The target is a putative gamma-glutamylcyclotransferase from Croceicoccus, possibly one domain of it.

Target sequence: MLRHLFLYGTLQADTDTPMARWLAPKLRRAHRASLAGRLIAVASRGGYYPALMTVGDHRRVQGTLVQAALSPRDWRILDRYEGAEYRRERVWVRAPDGVVRADVYRWAGARPPGTVPIWHGDFPQWLAERGASPYRGS

Starting antibody Fv, with each chain numbered sequentially from its first residue: VH: EVQLVQSGAEVKKPGSSVKVSCKASGGTISNHGVNWVRQAPGQGLEWMGGIVPKNGRINYAQKFQGRVTITADESTSTAYMELSSLRSEDTAVYFCARSLSDSFRYLVIWGQGTMVTVSS VL: QSVLTQPPSASGTPGLRVTISCSGSSSIFGYITVNWYQHLPGTAPKLLIHSNNKRPSGVPDRFSGSKSGTSASLAISGLQSEDEADYYCAAYQSILMVNVFGGGTKLTVL

Here is the predicted structure of the unmutated complex.
């Protein structure tokens, strides 16, 4: 079953990580896209990771909209990868061929310390501007 | 051995479209990424897009989104690239290339190229 | 954003070693793999190196690739006149499903 998924972190650019290798064969289409919302960068010991805090803001979050063939088991794997502080929600995403309903991982935990707003909404661009490294996890 | 044979050179007027074919012999395209790459005179290689016929995987470079259409006919092992609203800067050699896998990663087998000239 | 930067030209002496560089954004360059293509004028491009440093069968072992930090390199040892060509680095972004080529490097053998 094909579903739309909006990616706004480094996974959208990853090529050789285990998660990217697992996800890529399940994808059919991909486009740059955006949604209404607010994005922050969260500092951690190993680098930064992004968090979508608010959906429906006047600000835009830039990302990649993929069309993915994911089984129920595949969704559980992806939910586990994103972690307990994120909640999978369905939102409206602006894509080149129109507005579509897509899944996204929104921050649902307590606001983490050491956060920096990403005013232009593009996490990979924000990393590049600061010469910062992304958090890769363990 | 797999070979990719492309259609012949074309001369087109601005505003028209061109459709280039790429036929595989000695093998199949169904489970492979068929890619289109162009090179304008004095310029470098530029990836335009690709298709994996069997699983419906398809994508285009953002620069060509809305102007390029890539299709395939599995029964004839032929891929097509159509570029519309042609301009003089679209004058280039257009290559098709087949990957080893069902992605666009490794462009191993290349067609001979098709010269498309756009002139008034 | 995946911009790959190469010097527009390079030159080398027959029998010696030459390197061609390729650099990208420091924020994501460690996550992508780099491929190298040789393009002789009037012919189709040829894959020389894939996955940073691997040679397809049929490619002479005097061609090698490496990647470190924010740059990748193609090295050609024992340079021959037939190595005069354009060389392109490229990267594939598997989730966005796009290829990006560098601007190319024209290698002259003197």
């Amino acid at each position: 079953m094909l579903r739309h998924l909006f990616l706004y972190g480094t996974l959208q650019a990853d090529t050789d990580t285990p998660m990217a290798r697992w996800l890529a064969p399940k994808l059919r289409r991909a486009h740059r896209a955006s949604l209404a919302g607010r994005l922050i960068a969260v500092a951690s010991r190993g680098g930064y990771y992004p968090a979508l805090m608010t959906v429906g803001d006047h600000r835009r979050v830039q990302g990649t909209l993929v069309q993915a063939a994911l089984s129920p088991r595949d969704w559980r794997i992806l939910d586990r990868y994103e972690g307990a502080e994120y909640r999978r929600e369905r939102v409206w995403v602006r894509a080149p061929d129109g507005v579509v309903r897509a899944d996204v991982y929104r921050w649902a935990g307590a606001r983490p310390p050491g956060t920096v707003p990403i005013w232009h909404g593009d996490f990979p661009q924000w990393l590049a501007e600061r010469g910062a490294s992304p958090y890769r996890g363990s | 051995e797999v070979q990719l044979v492309q259609s012949g050179a074309e001369v087109k007027k601005p505003g028209s479209s061109v459709k280039v074919s790429c036929k595989a012999s000695g093998g199949t395209i169904s489970n492979h990424g068929v890619n289109w790459v162009r090179q304008a005179p004095g310029q470098g290689l530029e990836w335009m897009g690709g298709i994996v016929p069997k699983n419906g995987r398809i994508n285009y470079a953002q620069k060509f989104q809305g102007r390029v259409t890539i299709t395939a006919d599995e029964s004839t092992s032929t891929a097509y690239m159509e570029l519309s609203s042609l301009r003089s800067e679209d004058t280039a050699v257009y290559f098709c290339a087949r990957s080893l896998s069902d992605s666009f990663r490794y462009l191993v087998i290349w067609g001979q190229g098709t010269m498309v000239t756009v002139s008034s | 954003q995946s911009v790959l930067t190469q010097p527009p030209s390079a030159s080398g002496t027959p029998g010696l070693r030459v390197t061609i560089s390729c650099s990208g954004s420091s924020s994501i360059f460690g996550y992508i793999t780099v491929n190298w293509y040789q393009h002789l004028p009037g012919t189709a491009p040829k894959l020389l190196i894939h996955s940073n440093n691997k040679r397809p069968s049929g490619v002479p072992d005097r061609f090698s690739g490496s990647k470190s930090g924010t740059s990748a390199s193609l090295a050609i040892s024992g340079l021959q006149s037939e190595d005069e060509a354009d060389y392109y680095c490229a990267a594939y972004q598997s989730i966005l499903m796009v290829n990006v080529f560098g601007g190319g490097t024209k290698l002259t053998v003197l």

The structures and binding effects described here are all model predictions, and experiments could show something different.

## Light-chain G30A and L96R

The first candidate carries two light-chain substitutions, G30A in CDR-L1 and L96R in CDR-L3. Together they are predicted to impair binding severely. Before the change, G30 has no steady contact with the target, while L96 rests against target T64. In the candidate, neither new side chain can be placed with confidence. A likely reason is that arginine swaps a greasy side chain for a charged one close to target H31 and R32, although the pair leaves each substitution's share open. The starting design remains the best design so far.

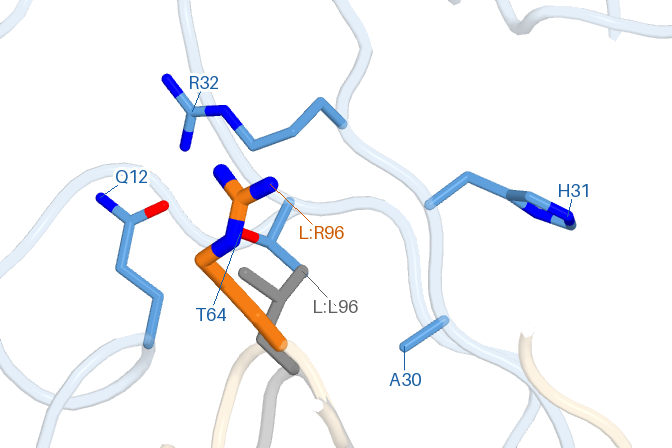
Light-chain L96R laid onto the earlier design's pose, with the old side chain in gray, the new one in orange and target residues Q12, A30, H31, R32 and T64 in blue. These views use one predicted model apiece and draw its polar contacts as dashes; only those that persist from model to model count as bonds in the text.

## Light-chain S94L

The next candidate changes one CDR-L3 residue, S94L. This substitution is predicted to strengthen binding by a large margin. The serine side chain hydrogen-bonds to the backbone of target D14. Leucine gives that up and lies against target A20, R21 and A24 instead, while neighboring light-chain L96 gains contact with target A30 and H31. The gain probably reflects a larger, greasy side chain meeting the small alanines of a target helix. S94L is carried forward in the best design so far.

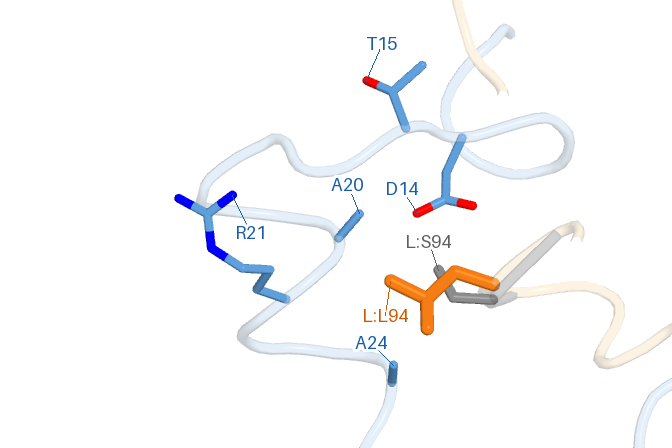
Light-chain S94L beside target residues D14, T15, A20, R21 and A24.

## Light-chain V34L and L94N

Here V34L in CDR-L1 is paired with L94N in CDR-L3, both on the light chain. The combination is computed to be highly unfavorable. Position 34 has no steady target contact with either residue. At position 94, leucine's contacts with target A20 and R21 disappear; asparagine keeps A24 and touches T15. Heavy-chain N59 also loses its side-chain hydrogen bond to the backbone of target A30. Asparagine is smaller and more polar than leucine, which may suit the alanines poorly, but the two substitutions are not tested apart. The best design so far keeps V34 and L94.

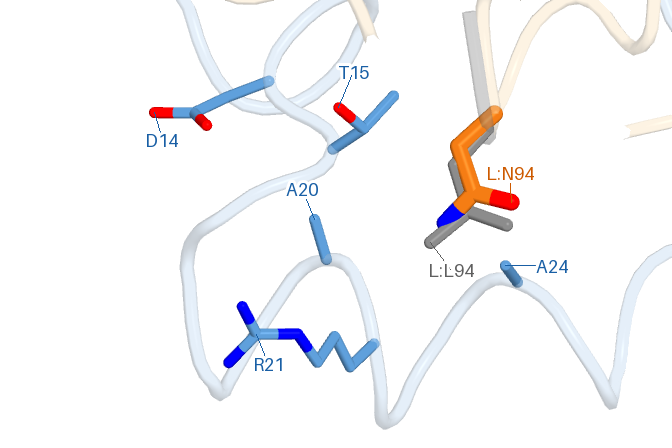
Light-chain L94N beside target residues D14, T15, A20, R21 and A24.

## Light-chain L96Y

This candidate makes a single CDR-L3 substitution, L96Y. It is predicted to be strongly deleterious. In the best design so far, L96 sits against target A30, H31 and R32. The model finds no dependable position for tyrosine there, so none of those contacts can be counted on. Tyrosine's bulky, rigid ring may simply be too large for the space leucine fills. L96 stays.

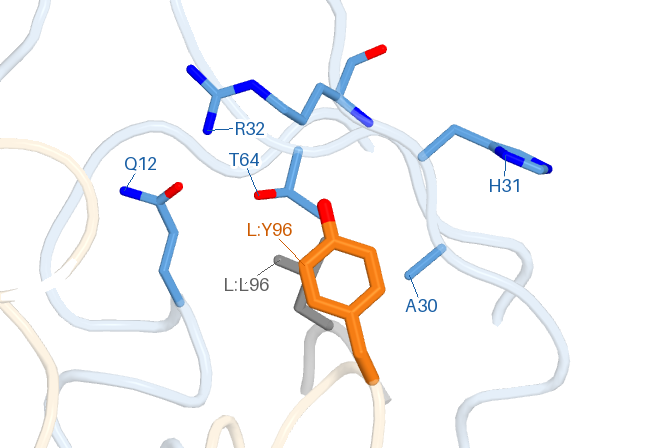
Light-chain L96Y beside target residues Q12, A30, H31, R32 and T64.

## Heavy-chain I58L

On the heavy chain, I58L exchanges one greasy CDR-H2 residue for another of the same size. The substitution is predicted to improve binding. Both residues form a backbone-to-backbone hydrogen bond with target R28 and lie against target R29. The one recorded gain is next door, where the backbone of heavy-chain G56 now hydrogen-bonds to R29. The contacts of residue 58 itself do not explain the benefit. L58 joins L94 in the best design so far.

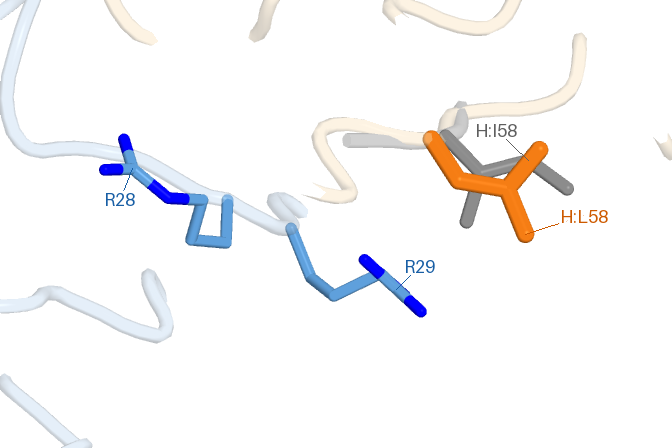
Heavy-chain I58L beside target residues R28 and R29.

## Heavy-chain N55T

N55T alters a polar residue in heavy-chain CDR-H2. It is predicted to weaken binding. Asparagine touches target R28 in two ways, through a backbone hydrogen bond and through side-chain contact. Threonine retains only the hydrogen bond. The lost side-chain contact is a plausible cause, since threonine's shorter side chain offers less reach. N55 is kept.

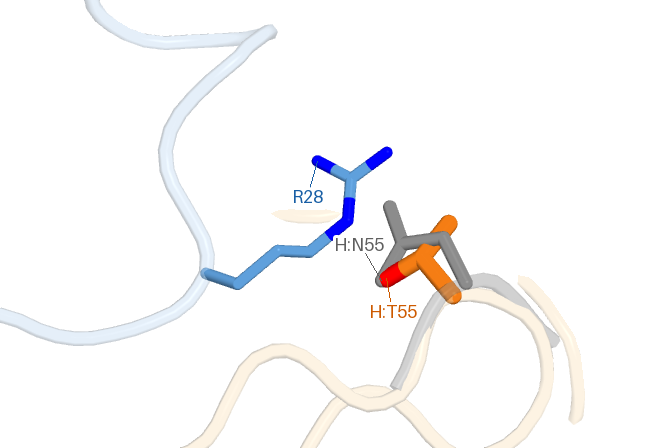
Heavy-chain N55T beside target residue R28.

## Heavy-chain N55Q and light-chain S27W

This candidate joins heavy-chain N55Q, in CDR-H2, with light-chain S27W, in CDR-L1. The pair is predicted to be about neutral. Q55 only grazes target R28, losing the backbone hydrogen bond and the closer contact of asparagine. Heavy-chain R57 loses a hydrogen bond to the backbone of target A24, and light-chain M97 leaves R28. In exchange, W27 covers target A13, P124 and A128, and its side chain keeps the hydrogen bond to the backbone of P124 that serine made. The large aromatic surface may offset the losses, but the pair cannot show this. Neither substitution is carried forward.

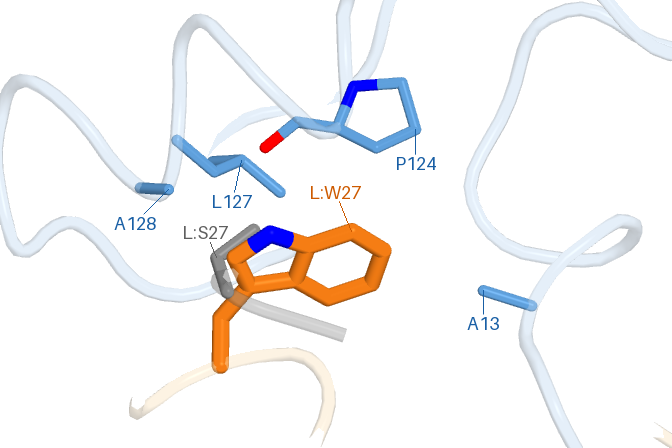
Light-chain S27W beside target residues A13, P124, L127 and A128.

## Heavy-chain L58G and light-chain I32R

L58G, in heavy-chain CDR-H2, is combined with I32R, in light-chain CDR-L1. Together they are computed to be unfavorable. G58 keeps the backbone hydrogen bond with target R28 but no longer covers R29, as expected of a residue with no side chain. R32 makes fuller contact with target T15 than isoleucine did, and heavy-chain R105 gains a salt bridge with target D16. Against this, heavy-chain N55 loses its backbone hydrogen bond to R28, and heavy-chain R57 loses one to the backbone of P25. Which substitution does the harm is unresolved, and the best design so far is unchanged.

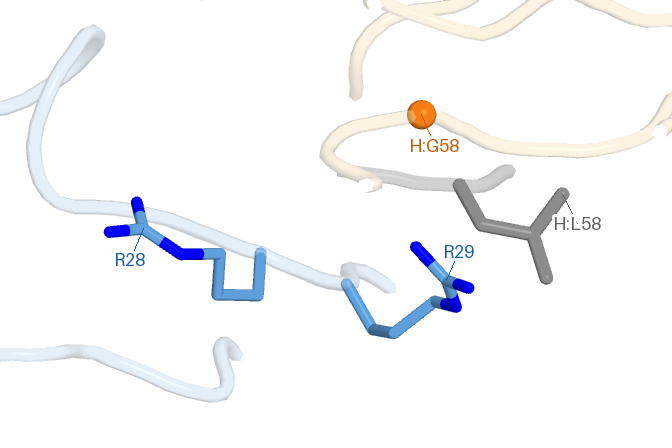
Heavy-chain L58G beside target residues R28 and R29.

## Heavy-chain R57F

The single substitution R57F replaces a charged CDR-H2 residue on the heavy chain with an aromatic one. It is predicted to impair binding severely. The R57 side chain hydrogen-bonds to the backbones of target A24, P25 and L27, and it rests against P25 and R28 despite sharing R28's positive charge. Phenylalanine cannot be placed reliably. Its side chain cannot form hydrogen bonds of this kind, which probably accounts for much of the loss. R57 remains.

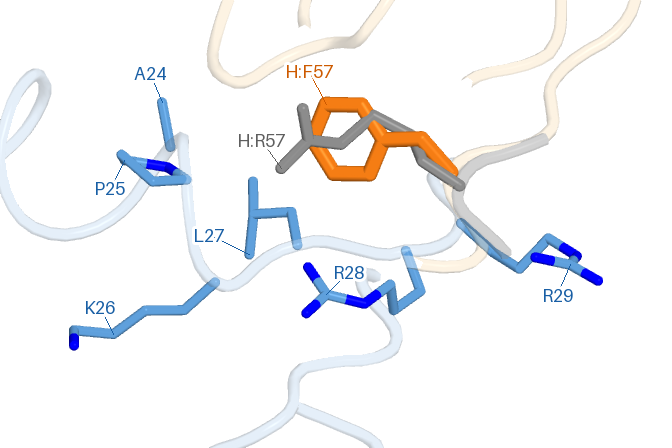
Heavy-chain R57F laid onto the earlier design's pose, beside target residues A24, P25, K26, L27, R28 and R29.

## Heavy-chain G56D and F104Y

Two heavy-chain substitutions come together here, G56D in CDR-H2 and F104Y in CDR-H3. The pair is predicted to be beneficial. D56 keeps the backbone hydrogen bond to target R29 and adds side-chain contact with R28, where a negative charge plausibly suits the arginine. Position 104 has no steady target contact before or after. Nearby, heavy-chain R57 trades hydrogen bonds to the backbones of P25 and L27 for contact with the side chains of A24 and L27. D56 has the more visible role, yet the gain belongs to the pair. Both substitutions enter the best design so far.

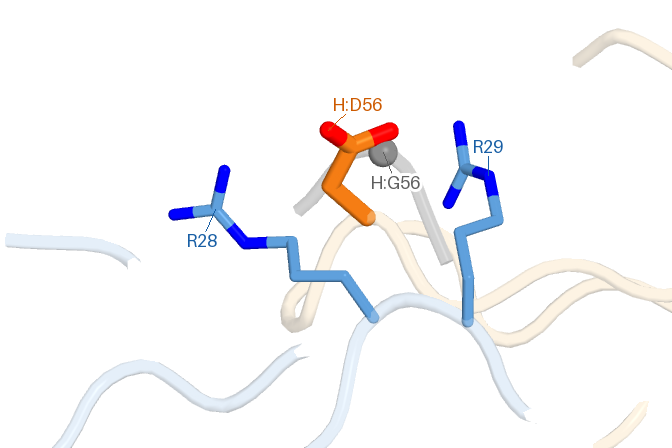
Heavy-chain G56D beside target residues R28 and R29.

## Light-chain I95L

I95L is a subtle CDR-L3 change on the light chain, moving a branch point without changing size. It is predicted to weaken binding. Isoleucine touches target Q12, A20, L23, A24 and L27; leucine keeps A24 and L27, adds L11 and loses the rest. Heavy-chain R105 gains a salt bridge with target D14, but this does not rescue the candidate. The likely issue is shape, as the two residues are equally greasy. I95 stays.

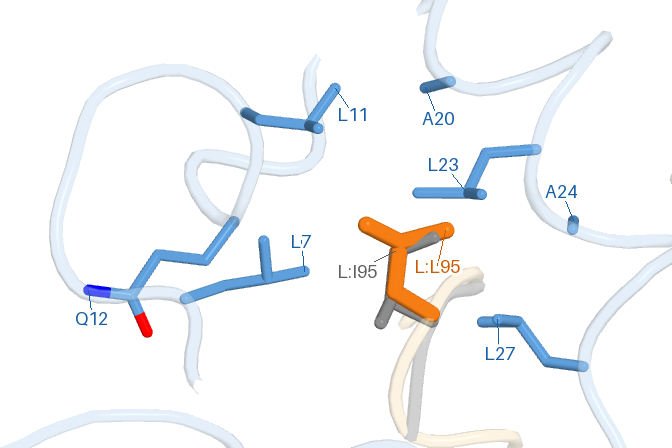
Light-chain I95L beside target residues L7, L11, Q12, A20, L23, A24 and L27.

## Heavy-chain L58R and light-chain L96I

This candidate unites heavy-chain L58R, in CDR-H2, with light-chain L96I, in CDR-L3. The combination is predicted to be strongly deleterious. L58 had covered target R29, and L96 had covered A30, H31 and R32. Neither replacement settles in a trustworthy position. Placing an arginine beside target R28 and R29 invites charge repulsion, a reasonable partial explanation, but the effect of L96I cannot be separated from it. Both leucines are retained.

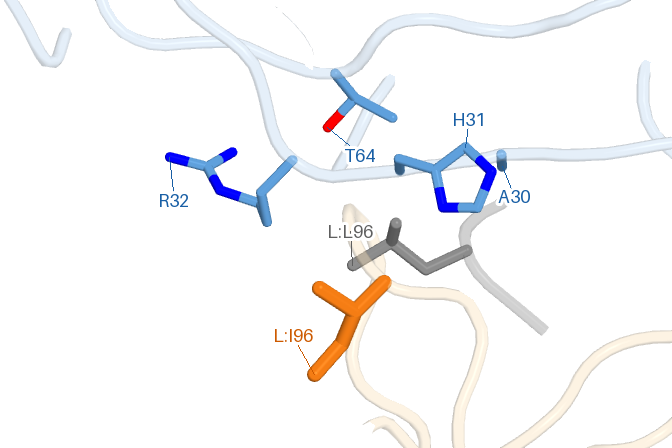
Light-chain L96I laid onto the earlier design's pose, beside target residues A30, H31, R32 and T64.

## Light-chain L94K

L94K places a charged residue in light-chain CDR-L3. By itself, it is computed to be highly unfavorable. Leucine touches target T15, A20, R21 and A24, whereas lysine holds on to A24 alone. Contacts elsewhere go too, including heavy-chain D56 with R28 and heavy-chain R57 with A24. Lysine is a poor match for alanines and carries the same charge as R21, which probably explains the drop. L94 remains in the best design so far.

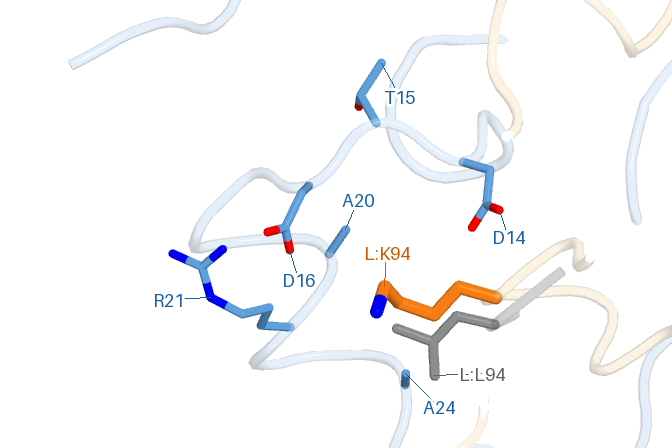
Light-chain L94K beside target residues D14, T15, D16, A20, R21 and A24.

## Heavy-chain D56W

D56W puts a large aromatic residue at a CDR-H2 position on the heavy chain. The substitution is predicted to impair binding. Tryptophan keeps the backbone hydrogen bond to target R29 but loses aspartate's contact with R28. New contacts appear nearby, with heavy-chain N55 hydrogen-bonding to the backbone of P25 and light-chain I28 reaching P124, but they do not compensate. Losing a negative charge beside an arginine is the likely cost. D56 is kept.

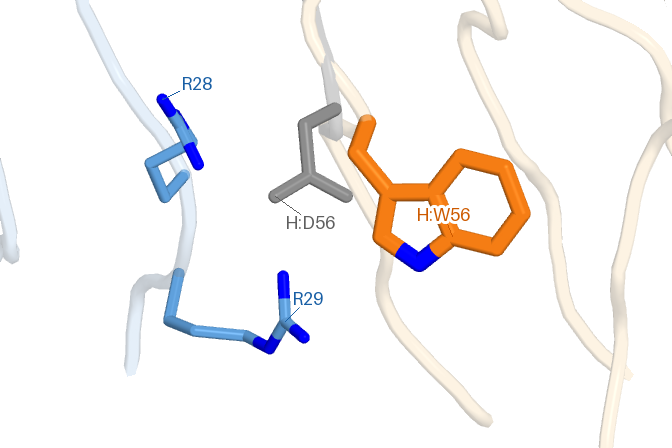
Heavy-chain D56W beside target residues R28 and R29.

## Heavy-chain L58F

L58F enlarges a greasy CDR-H2 side chain on the heavy chain. It is predicted to be neutral. Phenylalanine repeats both of leucine's interactions, the backbone hydrogen bond with target R28 and the contact with R29. Either greasy side chain seems able to cover R29. With no clear gain, L58 stays.

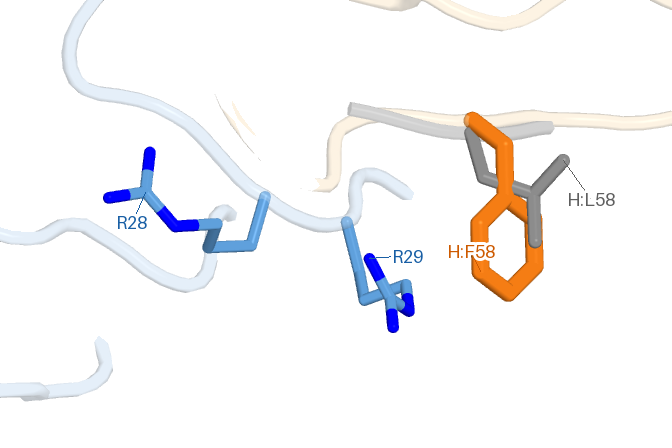
Heavy-chain L58F beside target residues R28 and R29.

## Heavy-chain N55T and light-chain Y31Q

N55T, in heavy-chain CDR-H2, returns alongside Y31Q, in light-chain CDR-L1. Together they are predicted to weaken binding. T55 makes a backbone hydrogen bond to target R28 but loses asparagine's contact with P25. Q31 still touches A13 but not T10, perhaps because it lacks tyrosine's broad ring. Heavy-chain D56 also loses R28. N55T alone was unfavorable in an earlier background, so the part played by Y31Q is uncertain. Neither is adopted.

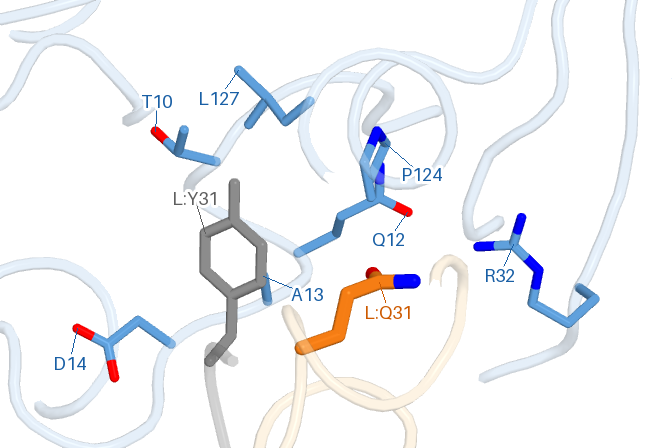
Light-chain Y31Q beside target residues T10, Q12, A13, D14, R32, P124 and L127.

## Heavy-chain N59I

N59I swaps a polar residue for a greasy one in heavy-chain CDR-H2. It is predicted to be strongly deleterious. Asparagine only brushes target A30, while isoleucine presses against both R29 and A30. Yet three neighbors lose contacts: heavy-chain D56 with R28, heavy-chain L58 with R29, and light-chain L96 with A30. The bulkier side chain may disturb its surroundings, though contacts alone do not fully explain so large a drop. N59 stays.

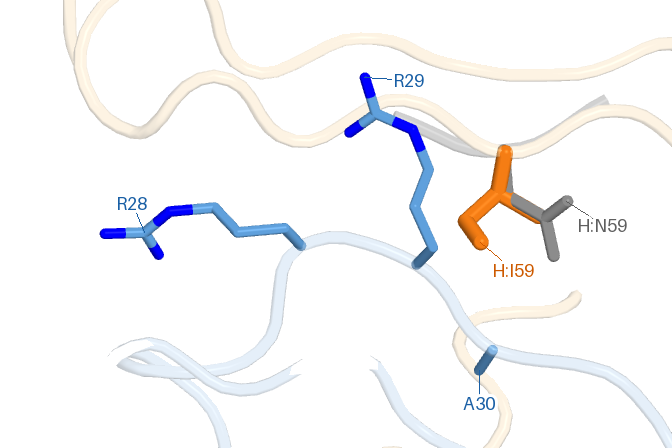
Heavy-chain N59I beside target residues R28, R29 and A30.

## The final design

The overall best is the candidate that introduced G56D and F104Y. It carries light-chain S94L and heavy-chain I58L, G56D and F104Y, and is predicted to bind far better than the starting design.

Final antibody Fv: VH: EVQLVQSGAEVKKPGSSVKVSCKASGGTISNHGVNWVRQAPGQGLEWMGGIVPKNDRLNYAQKFQGRVTITADESTSTAYMELSSLRSEDTAVYFCARSLSDSYRYLVIWGQGTMVTVSS VL: QSVLTQPPSASGTPGLRVTISCSGSSSIFGYITVNWYQHLPGTAPKLLIHSNNKRPSGVPDRFSGSKSGTSASLAISGLQSEDEADYYCAAYQLILMVNVFGGGTKLTVL

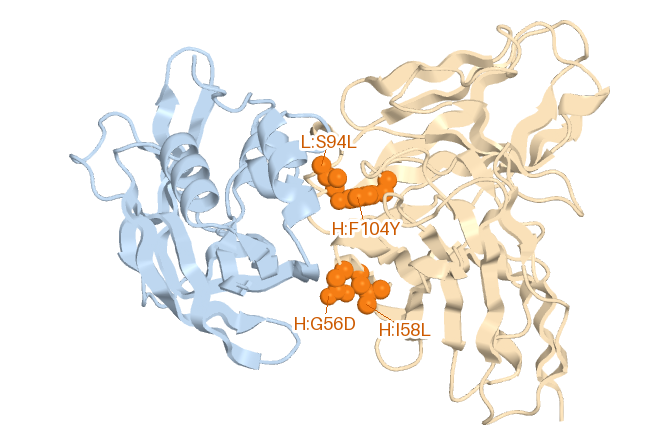
The whole final complex, with the target in pale blue, the binder in pale orange and the side chains that differ from the start shown as orange spheres.

## What this target wants from a binder

The predictions favor a greasy light-chain CDR-L3 against the target's alanine-rich helix and the strand beside it. Position 94 wants leucine: serine and lysine are much worse, as is asparagine in a pair. Position 95 prefers isoleucine to leucine. Position 96 wants leucine; tyrosine fails alone, and arginine and isoleucine fail in pairs.

Heavy-chain CDR-H2 meets the arginine-rich strand around target R28 and R29. Position 58 favors a greasy side chain, with leucine and phenylalanine about equal and both ahead of isoleucine; glycine and arginine do poorly, though only in pairs. Aspartate at 56 is favored over tryptophan, while its advantage over glycine is shared with F104Y. Arginine at 57 far outperforms phenylalanine, asparagine at 55 beats threonine, and asparagine at 59 far outperforms isoleucine.

Above all, the predictions advise against putting a positive charge where leucine sits at light-chain 94, and probably at light-chain 96 and heavy-chain 58. R57 shows that this is no blanket rule. Nor is extra contact enough: I59 touches more of the target than N59, yet is predicted to bind far worse.